The target is the Condensin complex subunit 1 C-terminal domain-containing protein from Streblomastix strix, possibly a single domain of it.

Target sequence: MKECNGLDSIMTLFNANINKESKDLAAISLSHLYRGQEIKDKSHKEIIAYLKTLINDPNEQIKESAKNGLQDLAGNSINKAEIEADGFAIPK

Starting nanobody, numbered sequentially along the chain: EVQLVESGGGLVQAGGSLRLFCAASGFTVSNYDMAWLRQAPGKRREWVALINRDDLALYADSVKDRFTISRDNAKNTVSLQMNSLKPEDTAIYFCARFWGVDYDLWGQGTQVTVSS

The two are predicted to dock like this:
Amino acid sequence: MKECNGLDSIMTLFNANINKESKDLAAISLSHLYRGQEIKDKSHKEIIAYLKTLINDPNEQIKESAKNGLQDLAGNSINKAEIEADGFAIPK
Amino acid sequence: EVQLVESGGGLVQAGGSLRLFCAASGFTVSNYDMAWLRQAPGKRREWVALINRDDLALYADSVKDRFTISRDNAKNTVSLQMNSLKPEDTAIYFCARFWGVDYDLWGQGTQVTVSS
Repeated sequence: MKECNGLDSIMTLFNANINKESKDLAAISLSHLYRGQEIKDKSHKEIIAYLKTLINDPNEQIKESAKNGLQDLAGNSINKAEIEADGFAIPK
Repeated sequence: EVQLVESGGGLVQAGGSLRLFCAASGFTVSNYDMAWLRQAPGKRREWVALINRDDLALYADSVKDRFTISRDNAKNTVSLQMNSLKPEDTAIYFCARFWGVDYDLWGQGTQVTVSS
């Protein structure tokens, strides 16, 4: 059973949008945690859309971790379809 | 046997610092997202911090800028540096391993008591 304060707290950090650093890290953390599992949260489209904006982030660690997160999520067909909407190509 | 063992807890005055350690055996910590959680008396267990496989850390708002999670791959440990401690940080602190979005391995916990 997932810890009720862990995943919900990370989702809250993403949605609160306190600052860029926290939002970036929350989105990346969520992508790594979900991996090949479907994101079953109302924010799933926003999380994926935000990760897509990070693949060109000037911070190399953020950029590469966002790419890894998208690759991990794409292991699930529902996540993959959301990622590739509008012709987005998942980075290598 | 796969296990996590926390240590480093104790009694400290408000404003003080403490460093917790989580020793892992039976698996390599760098292959997992790892977390610290805490449970204060009469409260639900709450997430404190995580460190992912890419070495990025995320913190609960209540501990941001005061706590630092880190990983020592050579010692196969995760640690939590806690600075500027407050009485509300009093809790049993747990190390846990993520398996997907759930925790599948927990330590026994270590008590941290912050006196005013």

All structures here come from modelling, and the effects on binding are predictions drawn from them rather than measurements.

Design 1 makes V101->L in the binder's CDR3, where valine rests against target L7, L33 and Y34. Predicted binding is improved, and this design becomes the parent. Leucine keeps Y34, reaches Q37 and hydrogen-bonds through its backbone to target N5. Its extra reach may suit this site, although contacts also shift elsewhere.

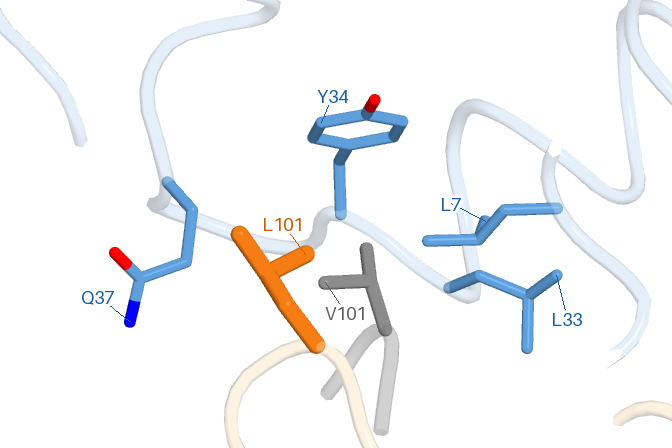
V101->L beside target L7, L33, Y34 and Q37, with the old side chain gray, the new one orange and target residues blue. Only one of the repeated predictions is pictured each time, with dashes for its possible hydrogen bonds; a bond that most other predictions lack is treated as absent in the text.

Design 2 pairs R53->Y in CDR2 with F98->L in CDR3. R53 hydrogen-bonds to the target's H32 backbone and forms a salt bridge with D72, but lies near the like-charged R35. F98 contacts target L7 and L33. The pair is expected to hurt badly, and no reliable complex emerges. Losing a salt bridge and hydrophobic bulk together may be too much for this parent.

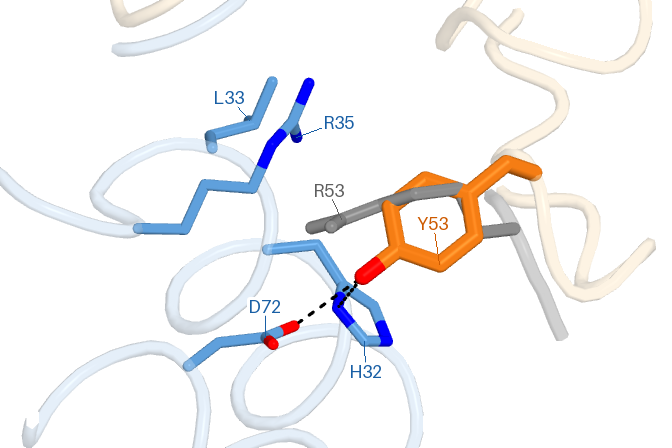
R53->Y with target H32, L33, R35 and D72.

Design 3 combines L50->G and L58->I in CDR2 with F98->D. L50 touches target L33, L58 covers I10, L13 and L25, and F98 meets L7 and L33. Predicted affinity is far lower, with no dependable pose. Removing one side chain and placing a charge beside leucines could each be costly.

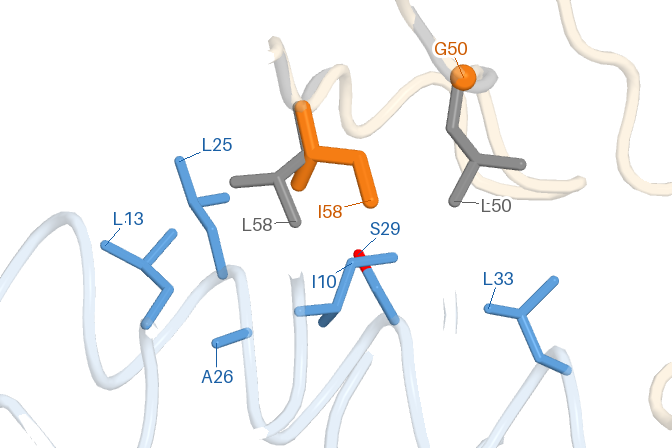
L58->I and L50->G laid onto the parent's pose, with target I10, L13, L25 and L33.

Design 4 changes only F98->I, again beside target L7 and L33. It is expected to be a much weaker binder, and its placement is uncertain. Isoleucine is still hydrophobic, so shape, perhaps its branching next to the backbone, is the likely problem.

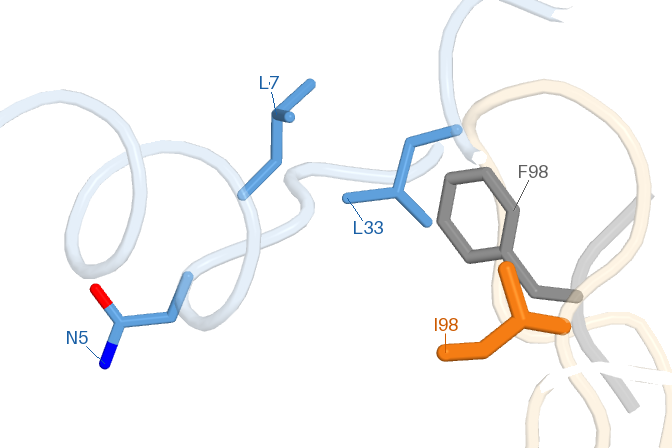
F98->I with target N5, L7 and L33.

Design 5 carries D33->P in CDR1, L56->V in CDR2 and Y103->F in CDR3. Binder D33 touches target H32 and L33, L56 lies against L25, I28 and Q61, and Y103 hydrogen-bonds to the N5 backbone. Predicted binding is sharply reduced, without a trustworthy complex. A stiffened loop, a shorter side chain or a missing hydroxyl could be responsible.

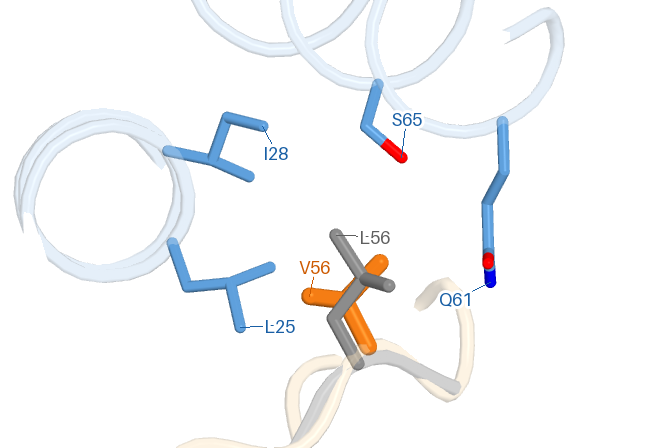
L56->V with target L25, I28, Q61 and S65.

Design 6 makes L58->N, replacing the leucine over target I10, L13 and L25. Predicted affinity falls steeply. The nanobody adopts a different pose, in which N58 only grazes target R35. A polar amide is probably a poor partner for the hydrophobic patch that leucine covered.

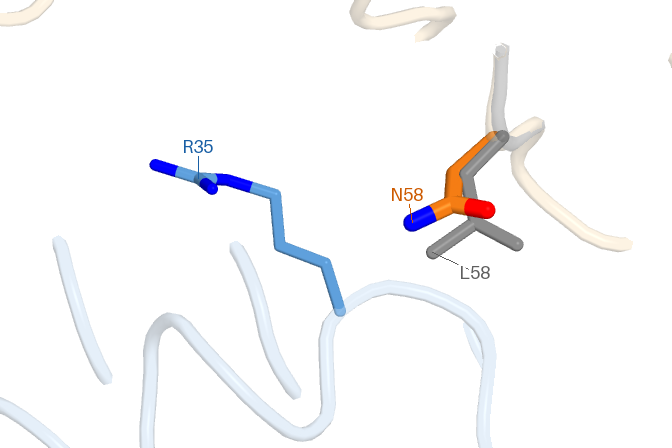
L58->N near target R35, with the old binder laid onto the new pose.

Design 7 makes N52->F in CDR2, where asparagine hydrogen-bonds to target H32. The mutation is expected to hurt. The ring lies against target S29, H32 and L33, and binder D54 picks up a bond to H32, but binder D33 loses its contacts. The added packing apparently does not repay the disruption.

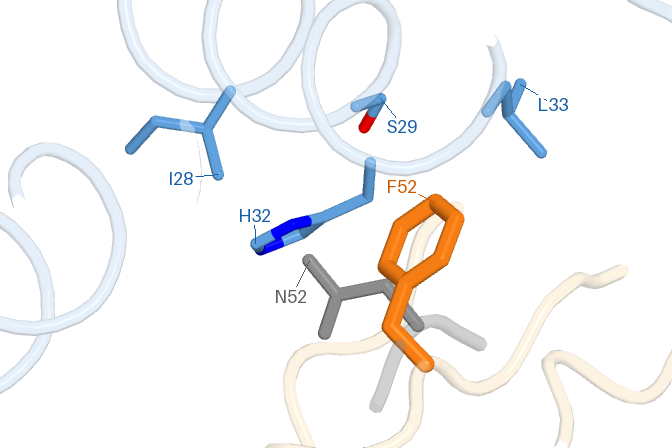
N52->F with target I28, S29, H32 and L33.

Design 8 joins N52->F with R53->Y, replacing the residue bonded to target H32 and its neighbor, which pairs with D72. Predicted affinity is higher, and both mutations carry forward. F52 sits as in design 7, while Y53 lies against target H32 and R35 and hydrogen-bonds to D72. Binder D33 now forms a salt bridge with R35. Tyrosine is the only difference from design 7, and it plausibly helps by removing repulsion with R35 while keeping a link to D72.

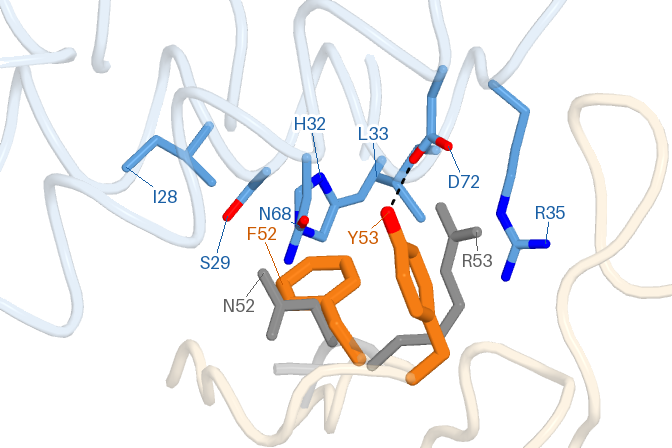
R53->Y and N52->F with target S29, H32, L33, R35 and D72.

Design 9 combines D55->G in CDR2 with F98->L and G100->S in CDR3. D55 and G100 only brush target Q61 and Q37, respectively, while F98 contacts N5, L7 and L33. This is expected to be a stronger binder and becomes the parent. L98 keeps L33, and S100 hydrogen-bonds to Q37 and the R35 backbone. Framework W47 gains bonds to the target backbone at N5 and G6. The new polar contacts may explain the gain, though no mutation is isolated. F98->L, also in design 2, is evidently tolerated here.

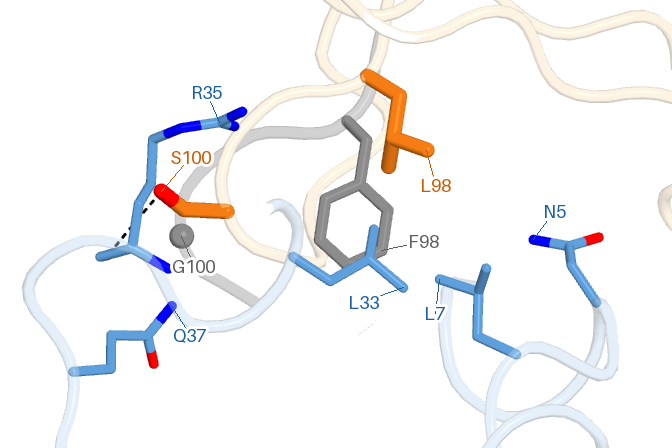
F98->L and G100->S with target N5, L7, L33, R35 and Q37.

Design 10 restores starting residues through Y53->R, S100->G and L101->V. In the parent, Y53 bonds to target D72, S100 bonds to R35 and Q37, and L101 contacts L33 and Y34. Predicted binding is greatly reduced, and the pose is unresolved. Arginine beside R35 and smaller CDR3 side chains may both contribute.

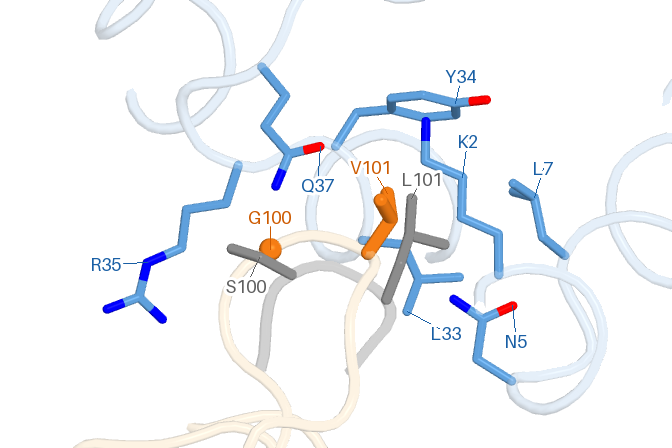
L101->V and S100->G with target L33, Y34, R35 and Q37.

Design 11 makes S100->V alone, at the serine bonded to target Q37 and the R35 backbone. Predicted affinity is much lower. Valine touches Q37 but makes neither bond, which suggests that this loop prefers a small polar partner.

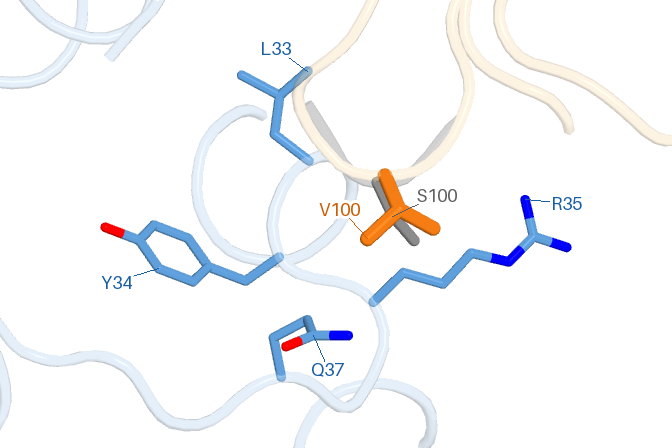
S100->V with target L33, Y34, R35 and Q37.

Design 12 pairs L50->E with F52->L. L50 now has only marginal contact with target L7 and I10, while F52 covers S29, H32 and L33. The changes are expected to hurt severely, and the model finds no convincing arrangement. Either a charge near hydrophobic residues or the loss of the ring could account for this.

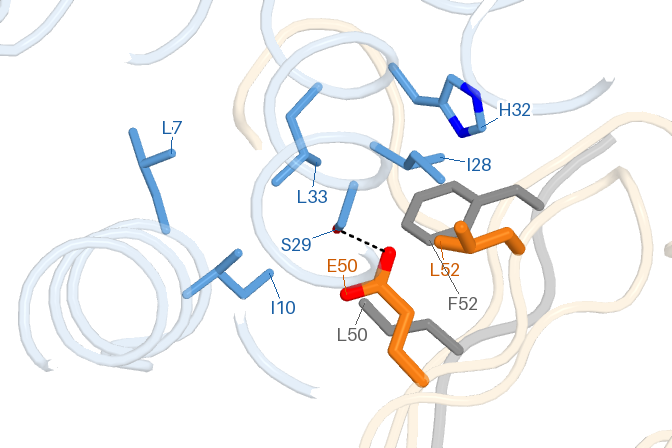
F52->L and L50->E with target L7, I10, S29, H32 and L33.

Design 13 makes L101->I, where leucine rests on target L33 and Y34. A much weaker binder is predicted. Isoleucine trades Y34 for Q37 and adds backbone hydrogen bonds to N5 and L33, so the contacts do not readily explain the drop. Like valine, it branches next to the backbone, which may fit poorly here.

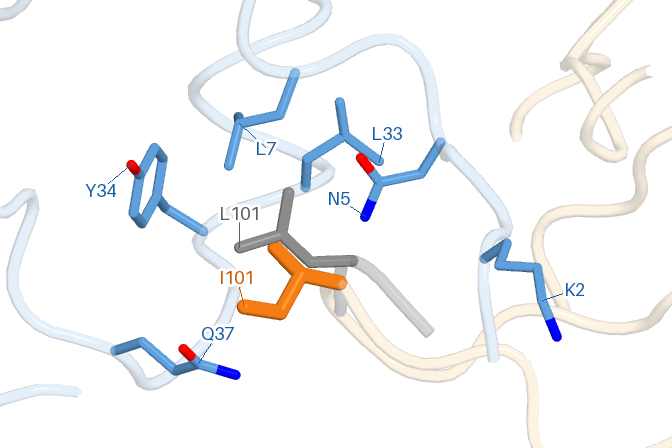
L101->I with target N5, L33, Y34 and Q37.

Design 14 changes CDR3 with W99->E, L101->W and Y103->W. W99 lies against target R35, L101 against L33 and Y34, and Y103 against N5 and L7. Predicted binding is improved, and all three enter the parent. E99 forms a salt bridge with R35. W101 spans target L7, L30, L33 and Y34 and bonds to the L33 backbone, while W103 bonds to N5 and the C4 backbone. Charge pairing and large rings that also donate hydrogen bonds seem to suit this surface, but their shares cannot be separated.

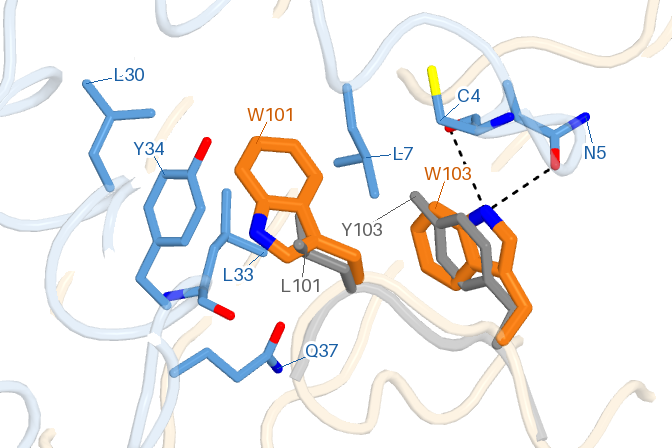
L101->W and Y103->W with target C4, N5, L7, L30, L33 and Y34.

Design 15 carries Y53->I, S100->L and D102->G. Y53 contacts target H32, R35 and D72, S100 bonds to Q37, and D102 has no consistent target partner. Predicted affinity drops heavily, leaving the pose in doubt. The lost hydroxyls at 53 and 100 are plausible causes, and glycine may also loosen CDR3.

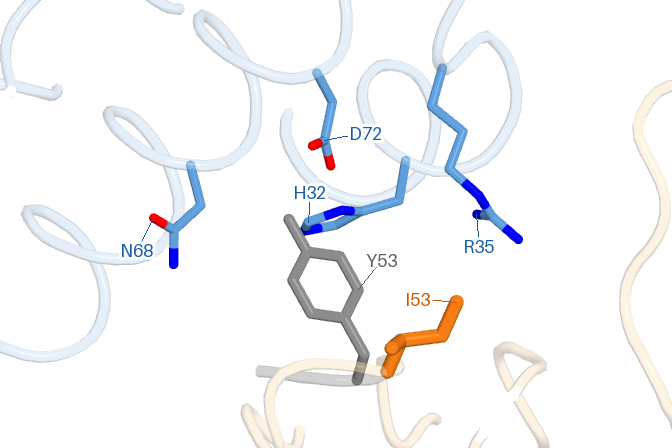
Y53->I with target H32, R35, N68 and D72.

Design 16 combines F52->T, Y53->L and W103->L. The first two residues flank target H32, and W103 bonds to C4 and N5. This is expected to be a far weaker binder, and no credible complex forms. Replacing the rings probably sacrifices both packing and hydrogen bonds.

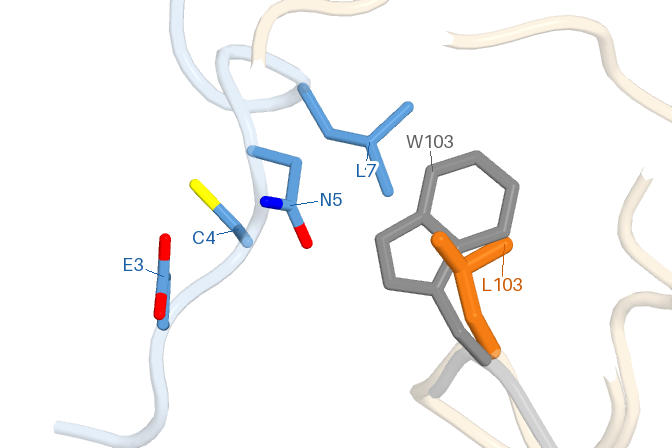
W103->L laid onto the parent's pose, with target E3, C4, N5 and L7.

Design 17 pairs L50->A with S100->G. L50 touches target L7, and S100 bonds to Q37. Predicted binding is reduced. A50 makes no lasting contact, G100 just skims target L33, and both W101 and W103 lose their bonds to the target backbone. The original side chains may help hold those tryptophans in place.

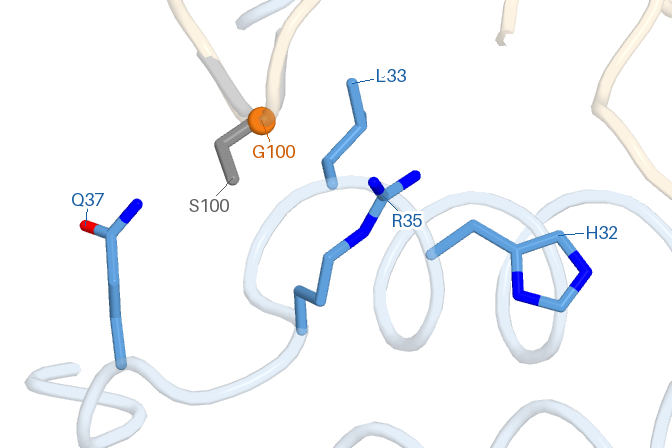
S100->G with target H32, L33, R35 and Q37.

Design 14 is the best overall, with a confidently modelled interface and predicted binding far above the start. Its sequence is: EVQLVESGGGLVQAGGSLRLFCAASGFTVSNYDMAWLRQAPGKRREWVALIFYDGLALYADSVKDRFTISRDNAKNTVSLQMNSLKPEDTAIYFCARLESWDWDLWGQGTQVTVSS

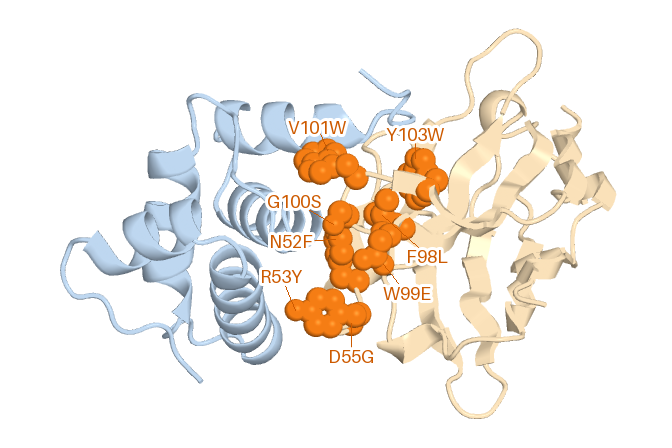
The whole final complex, with the target pale blue, the binder pale orange and side chains that differ from the start as orange spheres.

Against this target, the predictions favor hydrophobic cover on the helices, edged by polar contacts. In CDR3, that means L98 and W101 against target L33, a small polar S100 at Q37, and W103 at C4 and N5. In CDR2, it means F52 together with Y53 around target H32 and D72, with D54 bonding to H32, S65 and N68. Framework W47 and leucines at 50, 56 and 58 cover target L7, I10, L25 and I28. Acidic residues at binder positions 33 and 99 complement target R35.

The predictions disfavor isoleucine at 98 or 101, valine at 100, asparagine at 58, and F52 while 53 is still arginine. Shrinking or charging position 50 and stripping out the interface's aromatic rings also look unfavorable, though that evidence comes from combined mutations.